# Variants of a minibinder against a *Burkholderia multivorans* aldolase

The target is the putative 4-hydroxy-4-methyl-2-oxoglutarate aldolase from *Burkholderia multivorans*.

Target sequence: MTFATTDLCDAHEDKLAAGTLRVLQPALRPYGGAARFAGPAATLKVFEDNTLVRAALEQDGGGRVLVVDGGASLRCALVGGNLGALAEKNGWAGIVVHGCVRDAAELRECKVGVLALATHPRKSDKRGAGERDVPVTVLGTRIAPGEWIYADDDGVLVSATSLT

Starting binder: GQRMTREEFIAKLREYAEEWKDNAPDVAEFYLSFAENFRDDLKEEDAPEQLRSLRELGRMILEGLQ

Structure prediction before any mutation:
Amino acid sequence: MTFATTDLCDAHEDKLAAGTLRVLQPALRPYGGAARFAGPAATLKVFEDNTLVRAALEQDGGGRVLVVDGGASLRCALVGGNLGALAEKNGWAGIVVHGCVRDAAELRECKVGVLALATHPRKSDKRGAGERDVPVTVLGTRIAPGEWIYADDDGVLVSATSLT
Amino acid sequence: GQRMTREEFIAKLREYAEEWKDNAPDVAEFYLSFAENFRDDLKEEDAPEQLRSLRELGRMILEGLQ
């Protein structure tokens, strides 16, 4: 079923007022090949280390969106072309990165959503640090595991429940 | 480039929020959310650069609102 973030906001003003539907601040840029994507969130809380990002994307995505809270670091990339390809292969709807990506040309060819703050040419560490399946904060918005992400050219919504 | 304690980091975020509360409340709220949701995994040696990144993100948010 096709959605538009504008239509979802118009239809759910009560949820916006209650805080069960939220709009992310407009600082994420699209890098993936899918401009529209949605799914329940799988969450990671990491800092300049992408071990858990690879581990998550190696699993069956089941149409989920991987939300990677990288602490808004602009010093390295958490996702590159290989992880974009892995996300597509394994059925992830998209990746939302509170941090940077790299290999922008390769990511554009992957048929998944990829949103990030910016690019950075340097890779992250692989020391196994971080947490999975915990609430995270992206651009000041709290996102709990299992909440729904809806993204298109007009923005990114987070909903406590499925809206579609 | 030195170290910054958790207390110093949080205090700076609240200072930035105060700078913007009248002119750009959404930017102020962004800074306050980070102060309230401090990252336990943020090392003191990384905190100064993280603060610079958050200030740049605040500017990006402001530009997107205009």
């Amino acid at each position: 079923m096709t959605f538009a973030t504008t239509d979802l906001c118009d239809a759910h003003e009560d949820k916006l007022a209650a805080g069960t539907l939220r709009v992310l601040q407009p600082a994420l840029r699209p890098y993936g090949g899918a401009a529209r994507f949605a799914g329940p969130a799988a969450t990671l809380k990491v800092f300049e280390d992408n071990t858990l990002v690879r581990a998550a994307l190696e699993q069956d995505g089941g149409g989920r969106v991987l939300v990677v809270d990288g602490g808004a670091s602009l010093r390295c990339a958490l996702v590159g072309g290989n992880l974009g390809a892995l996300a597509e292969k394994n059925g992830w709807a998209g990746i939302v990165v509170h941090g940077c990506v790299r290999d922008a040309a390769e990511l554009r060819e992957c048929k998944v959503g990829v949103l990030a703050l910016a690019t950075h040419p340097r890779k992250s560490d692989k020391r196994g640090a971080g947490e999975r399946d915990v609430p995270v904060t992206v651009l000041g918005t709290r996102i709990a595991p299992g909440e729904w992400i809806y993204a298109d050219d007009d923005g990114v919504l987070v909903s406590a429940t499925s809206l579609t | 480039g030195q170290r910054m304690t958790r207390e110093e980091f949080i205090a700076k975020l609240r200072e930035y929020a105060e700078e913007w509360k009248d002119n750009a409340p959404d930017v102020a709220e962004f800074y306050l959310s980070f102060a309230e949701n401090f990252r336990d995994d943020l090392k003191e040696e990384d905190a100064p650069e993280q603060l610079r990144s958050l200030r740049e993100l605040g500017r990006m948010i402001l530009e997107g609102l205009q």

All structures and binding effects described here are computed, not measured.

## 1. F34E

In the starting binder, F34 on helix 2 rests against target H98. Replacing it with glutamate is expected to enhance affinity, and the variant becomes the baseline. E34 only grazes the target, while binder I61 and L65 gain contacts with target L139 and P26, respectively. Removing the bulky ring may let helix 3 settle more closely.

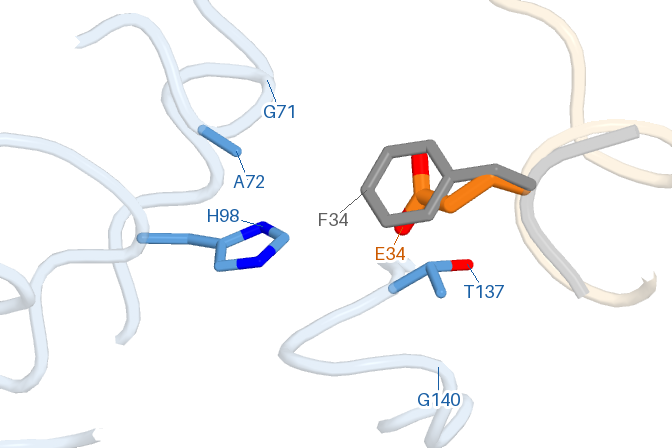
F34E, with the old side chain in gray, the new one in orange and target residues, including H98, T137 and G140, in blue. The close-ups each come from a single predicted structure, whose polar contacts are dashed; the text goes by what most predictions agree on, which may be fewer bonds.

## 2. R39P/D41Q/L57V

In the binder's loop, R39 touches target K45 and G71, hydrogen-bonds to the V46 and D69 backbones and forms a salt bridge with D69. Binder D41 has no stable partner, and L57 on helix 3 meets target H98, L117 and L139. The variant is far superior by the score, and all three mutations are carried forward.

P39 and Q41 both lie against target F47, Q41 also reaches A129, and V57 sits on L74 and L117. Binder E49 gains a salt bridge with target R75. Covering the F47 ring plausibly outweighs the lost polar bonds, although no single mutation can be credited.

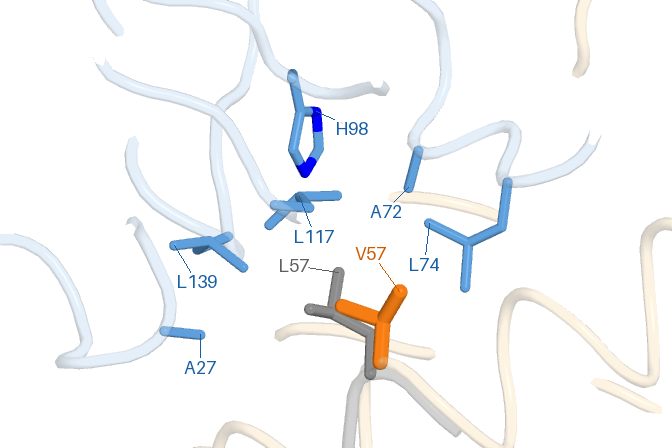
L57V among target L74, H98, L117 and L139.

## 3. D26H/P39Y/V57M

Binder D26 on helix 2 touches target Q25, P39 covers F47, and V57 meets L74 and L117. This combination is far inferior by the score and is set aside. No reliable binding pose emerges. The larger side chains may crowd the interface, but there are no contacts to confirm this.

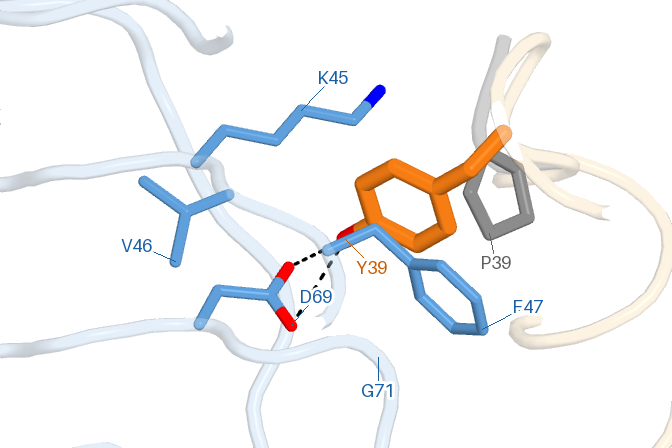
P39Y with target K45, F47 and D69.

## 4. E29N/Q41L/I61L

Binder E29 on helix 2 skims target G140, Q41 contacts F47 and A129, and I61 contacts Q25 and L139. Together the mutations are expected to reduce affinity, so the baseline stands.

N29 bonds to the target G140 backbone, L41 meets V46, F47 and G130, and L61 adds A27. However, packing is lost between binder P39 and target F47, D46 and R75, and V57 and L117, which may cost more than the new contacts return.

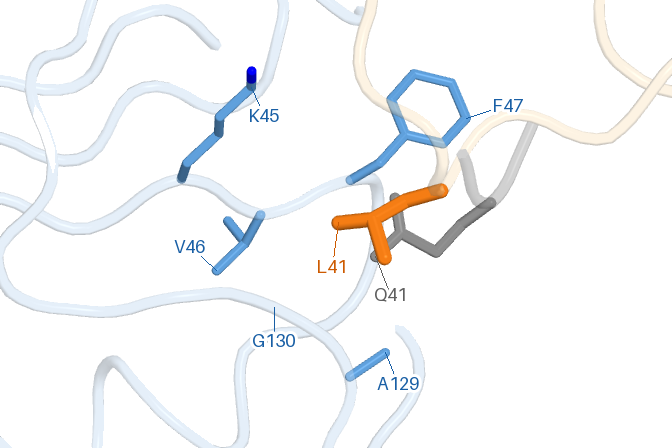
Q41L beside target V46, F47, A129 and G130.

## 5. D46E

Binder D46 on helix 3 lies against target R75 and forms a salt bridge with it. Glutamate leaves predicted affinity about the same, and D46 is kept. E46 preserves both interactions but sits near the like charge of target E48, so the extra length appears to offer no net benefit.

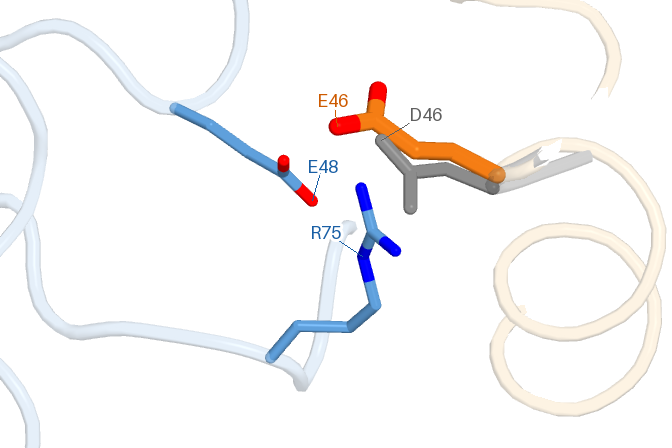
D46E near target E48 and R75.

## 6. D26R/N37W/G64D

Binder D26 contacts target Q25, the backbone of loop residue N37 bonds to K45, and G64 on helix 3 scarcely reaches P26. The variant is inferior by the score and is not retained.

R26 hydrogen-bonds to target Q25, W37 spreads over K45, F47 and G71, and D64 forms a salt bridge with R29. These gains do not explain the result, though losing the backbone bond at position 37 might contribute.

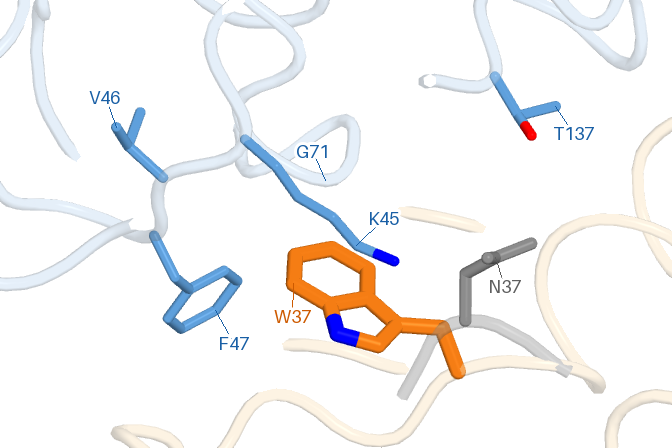
N37W with target K45, F47 and G71.

## 7. S33H/E34Y/Q50V

Binder S33 lightly touches target T137 and G140, as E34 does G71 and H98. On helix 3, Q50 leans on target F47 and bonds to the G71 backbone. The mutations are expected to reduce affinity greatly, leaving the baseline unchanged.

H33 meets target T137, Y34 meets G71, and V50 contacts F47 and R75 without the backbone bond. Binder F30, Q41 and L65 each lose a contact. A ring at position 34 and a shorter residue at 50 could both disturb the fit.

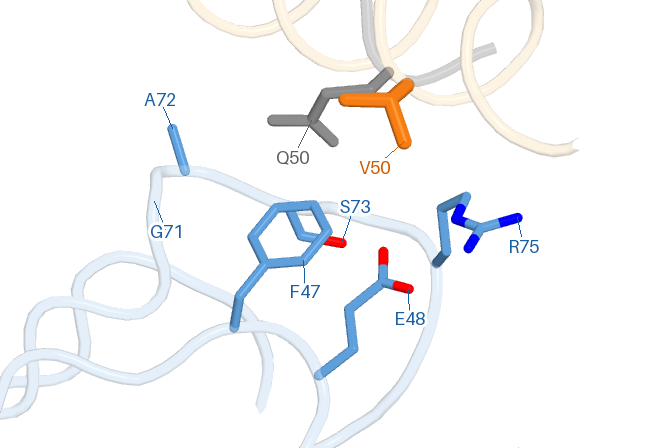
Q50V among target F47, G71 and R75.

## 8. E34F/Q41D/E49D

Binder E34 brushes target G71 and H98, Q41 contacts F47 and A129, and E49 both packs and pairs with R75. This variant, which restores two starting residues, is inferior by the score and is dropped.

F34 touches target G71, D41 keeps F47 but loses A129, and D49 retains only the salt bridge. The returning ring is a likely contributor, given variant 1, and the shorter reach of the aspartates may add to the cost.

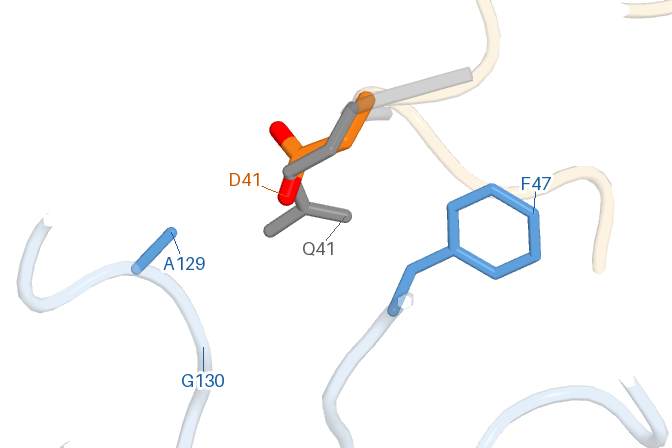
Q41D beside target F47, A129 and G130.

## 9. D26E/Q41E/Q50E

Binder D26 touches target Q25, while Q41 and Q50 flank F47 and also engage A129 and the G71 backbone, respectively. The three glutamates are expected to reduce affinity sharply, and the baseline holds. The binder cannot be placed with confidence. Added negative charge near target F47 and its acidic neighbor E48 is one possible cause.

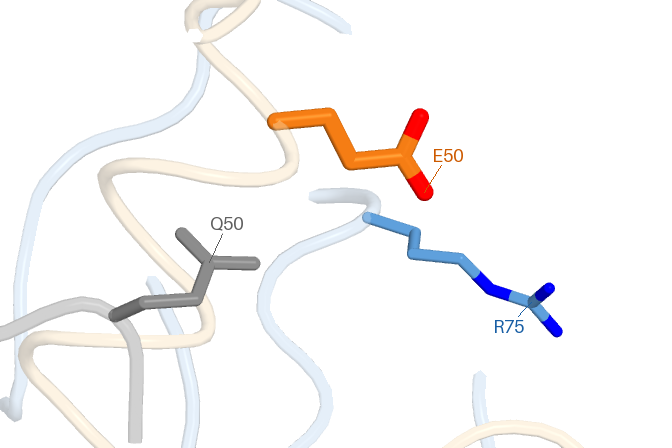
Q50E and target R75, with the old binder laid onto the new pose.

## 10. Q50G

This mutation removes the binder side chain that rests on target F47 and bonds to the G71 backbone. By the score it is far inferior, so Q50 stays. G50 makes no lasting contact, and binder Q41 loses target A129. Glycine probably leaves a gap at the interface and may also destabilize helix 3.

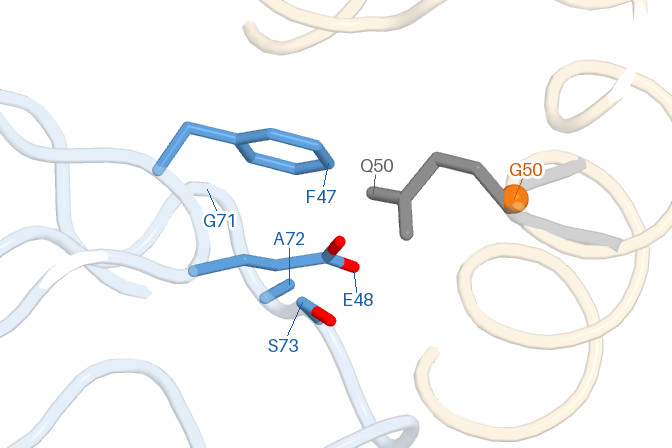
Q50G with target F47, G71 and S73.

## 11. E34Q

Binder E34 makes only glancing contact with target G71 and H98. Its neutral counterpart is about level by the score and is not adopted. Q34 bonds to the target G71 backbone and nearby binder residues add packing, while Q41 loses A129. This suggests that the benefit in variant 1 comes more from removing phenylalanine than from adding a charge.

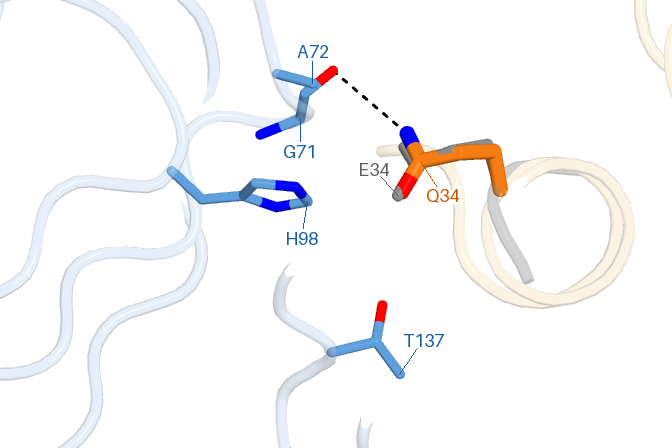
E34Q near target G71, H98 and T137.

## 12. D26E

Binder D26 sits against target Q25. Lengthening it by one methylene is expected to enhance affinity, and this variant becomes the baseline. E26 touches the same residue, so the contacts do not account for the gain. The result does suggest that the loss in variant 9 stems from Q41E, Q50E or both.

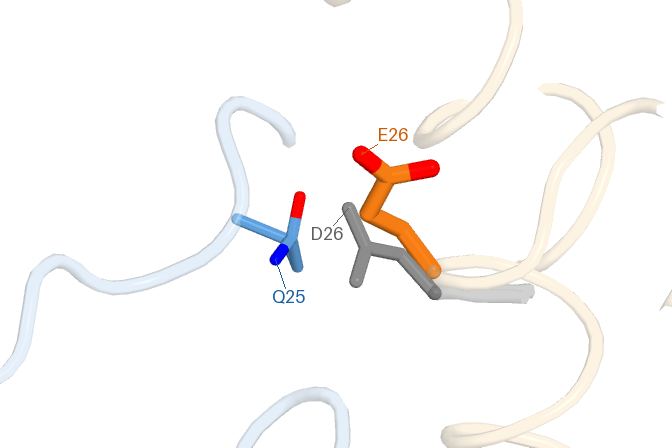
D26E beside target Q25.

## 13. E49D/Q50N/M60R

Along binder helix 3, E49 engages target R75, Q50 engages F47 and G71, and M60 rests on L117. The variant is far inferior by the score and is discarded.

D49 keeps its salt bridge without the packing, and N50 keeps target F47 without the G71 bond. R60 bonds to the target A27 and L117 backbones but approaches the positive charge of R29. Shortened side chains and repulsion may both contribute.

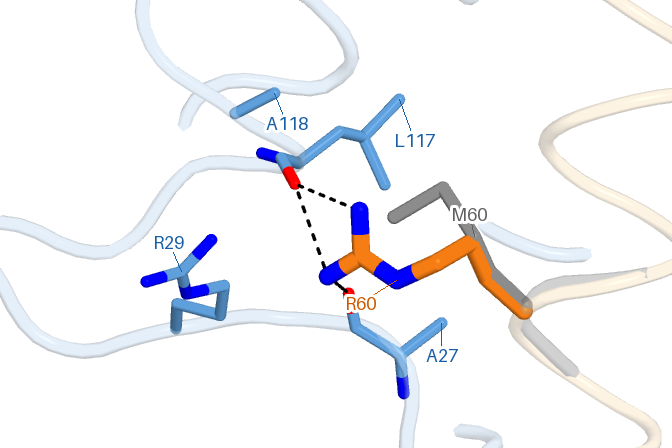
M60R among target A27, R29 and L117.

## 14. F30Y/E34Y/S53F

Binder F30 on helix 2 lies on target A72 and L139, E34 skims G71 and H98, and S53 on helix 3 touches L74. These aromatic replacements are expected to reduce affinity and are not kept.

Y30 hydrogen-bonds to target H98, Y34 bonds to the G71 backbone, and F53 covers S73 through R75. Packing is lost between binder Q41 and target A129, E49 and R75, and V57 and L74, suggesting that the added bulk displaces useful contacts.

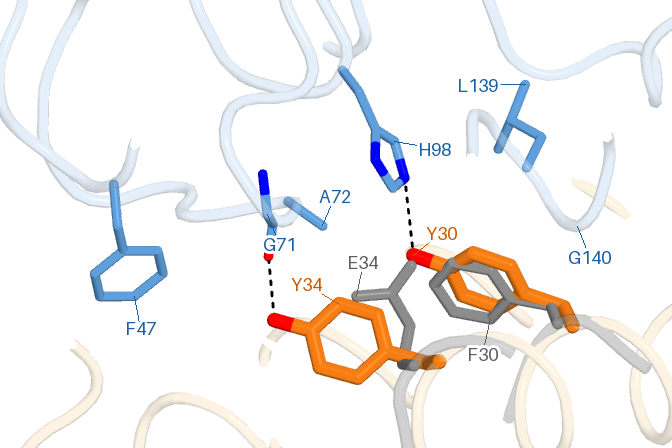
F30Y/E34Y with target G71, A72, H98 and L139.

## 15. Q50L

Binder Q50 contacts target F47 and the G71 backbone. With leucine, expected affinity is essentially unchanged, and the baseline is retained. L50 gives up the hydrogen bond but fits against target F47, S73 and R75. Nonpolar packing by a side chain of similar size can apparently compensate for that bond.

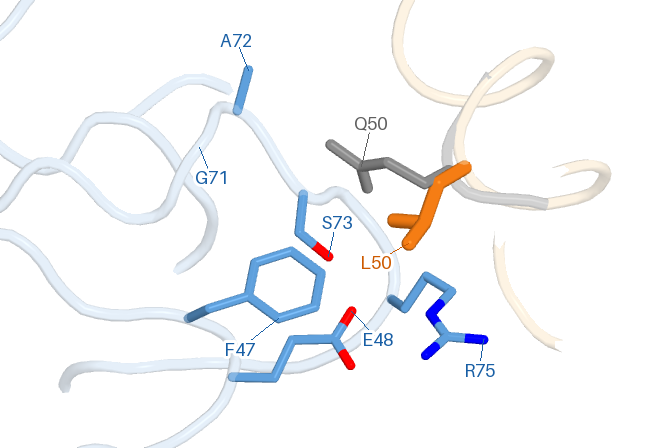
Q50L among target F47, G71, S73 and R75.

## Best design and what the predictions favor

The best design is variant 12, which carries D26E/F34E/R39P/D41Q/L57V and is far superior to the starting binder by the score.

Its sequence: GQRMTREEFIAKLREYAEEWKDNAPEVAEFYLSEAENFPDQLKEEDAPEQLRSLREVGRMILEGLQ

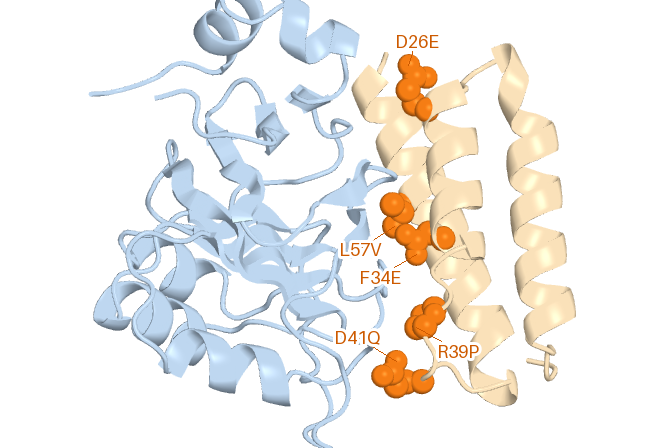
The whole complex, with the target in pale blue, the binder in pale orange and side chains that differ from the start as orange spheres.

The predictions favor a binder that surrounds target F47, here with P39, Q41, L42 and Q50. Position 50 appears to need a medium-sized, uncharged side chain. Glutamine and leucine serve about equally, glycine is far inferior, and valine, asparagine and glutamate occur only in far inferior combinations. Target R75 is met by two binder acids, aspartate or glutamate at 46 and glutamate at 49.

Binder F30, V57, M60 and I61 supply nonpolar cover for target A72, L74, L117 and L139. On helix 2, glutamate is favored over aspartate at 26, and glutamate or glutamine over phenylalanine at 34.

Combined mutations argue, less directly, against added bulk at binder positions 37, 39, 53 and 57, an acid at 41, and a positive charge near target R29. Extra contacts alone do not ensure higher predicted affinity, particularly when existing packing around target F47 and R75 is lost.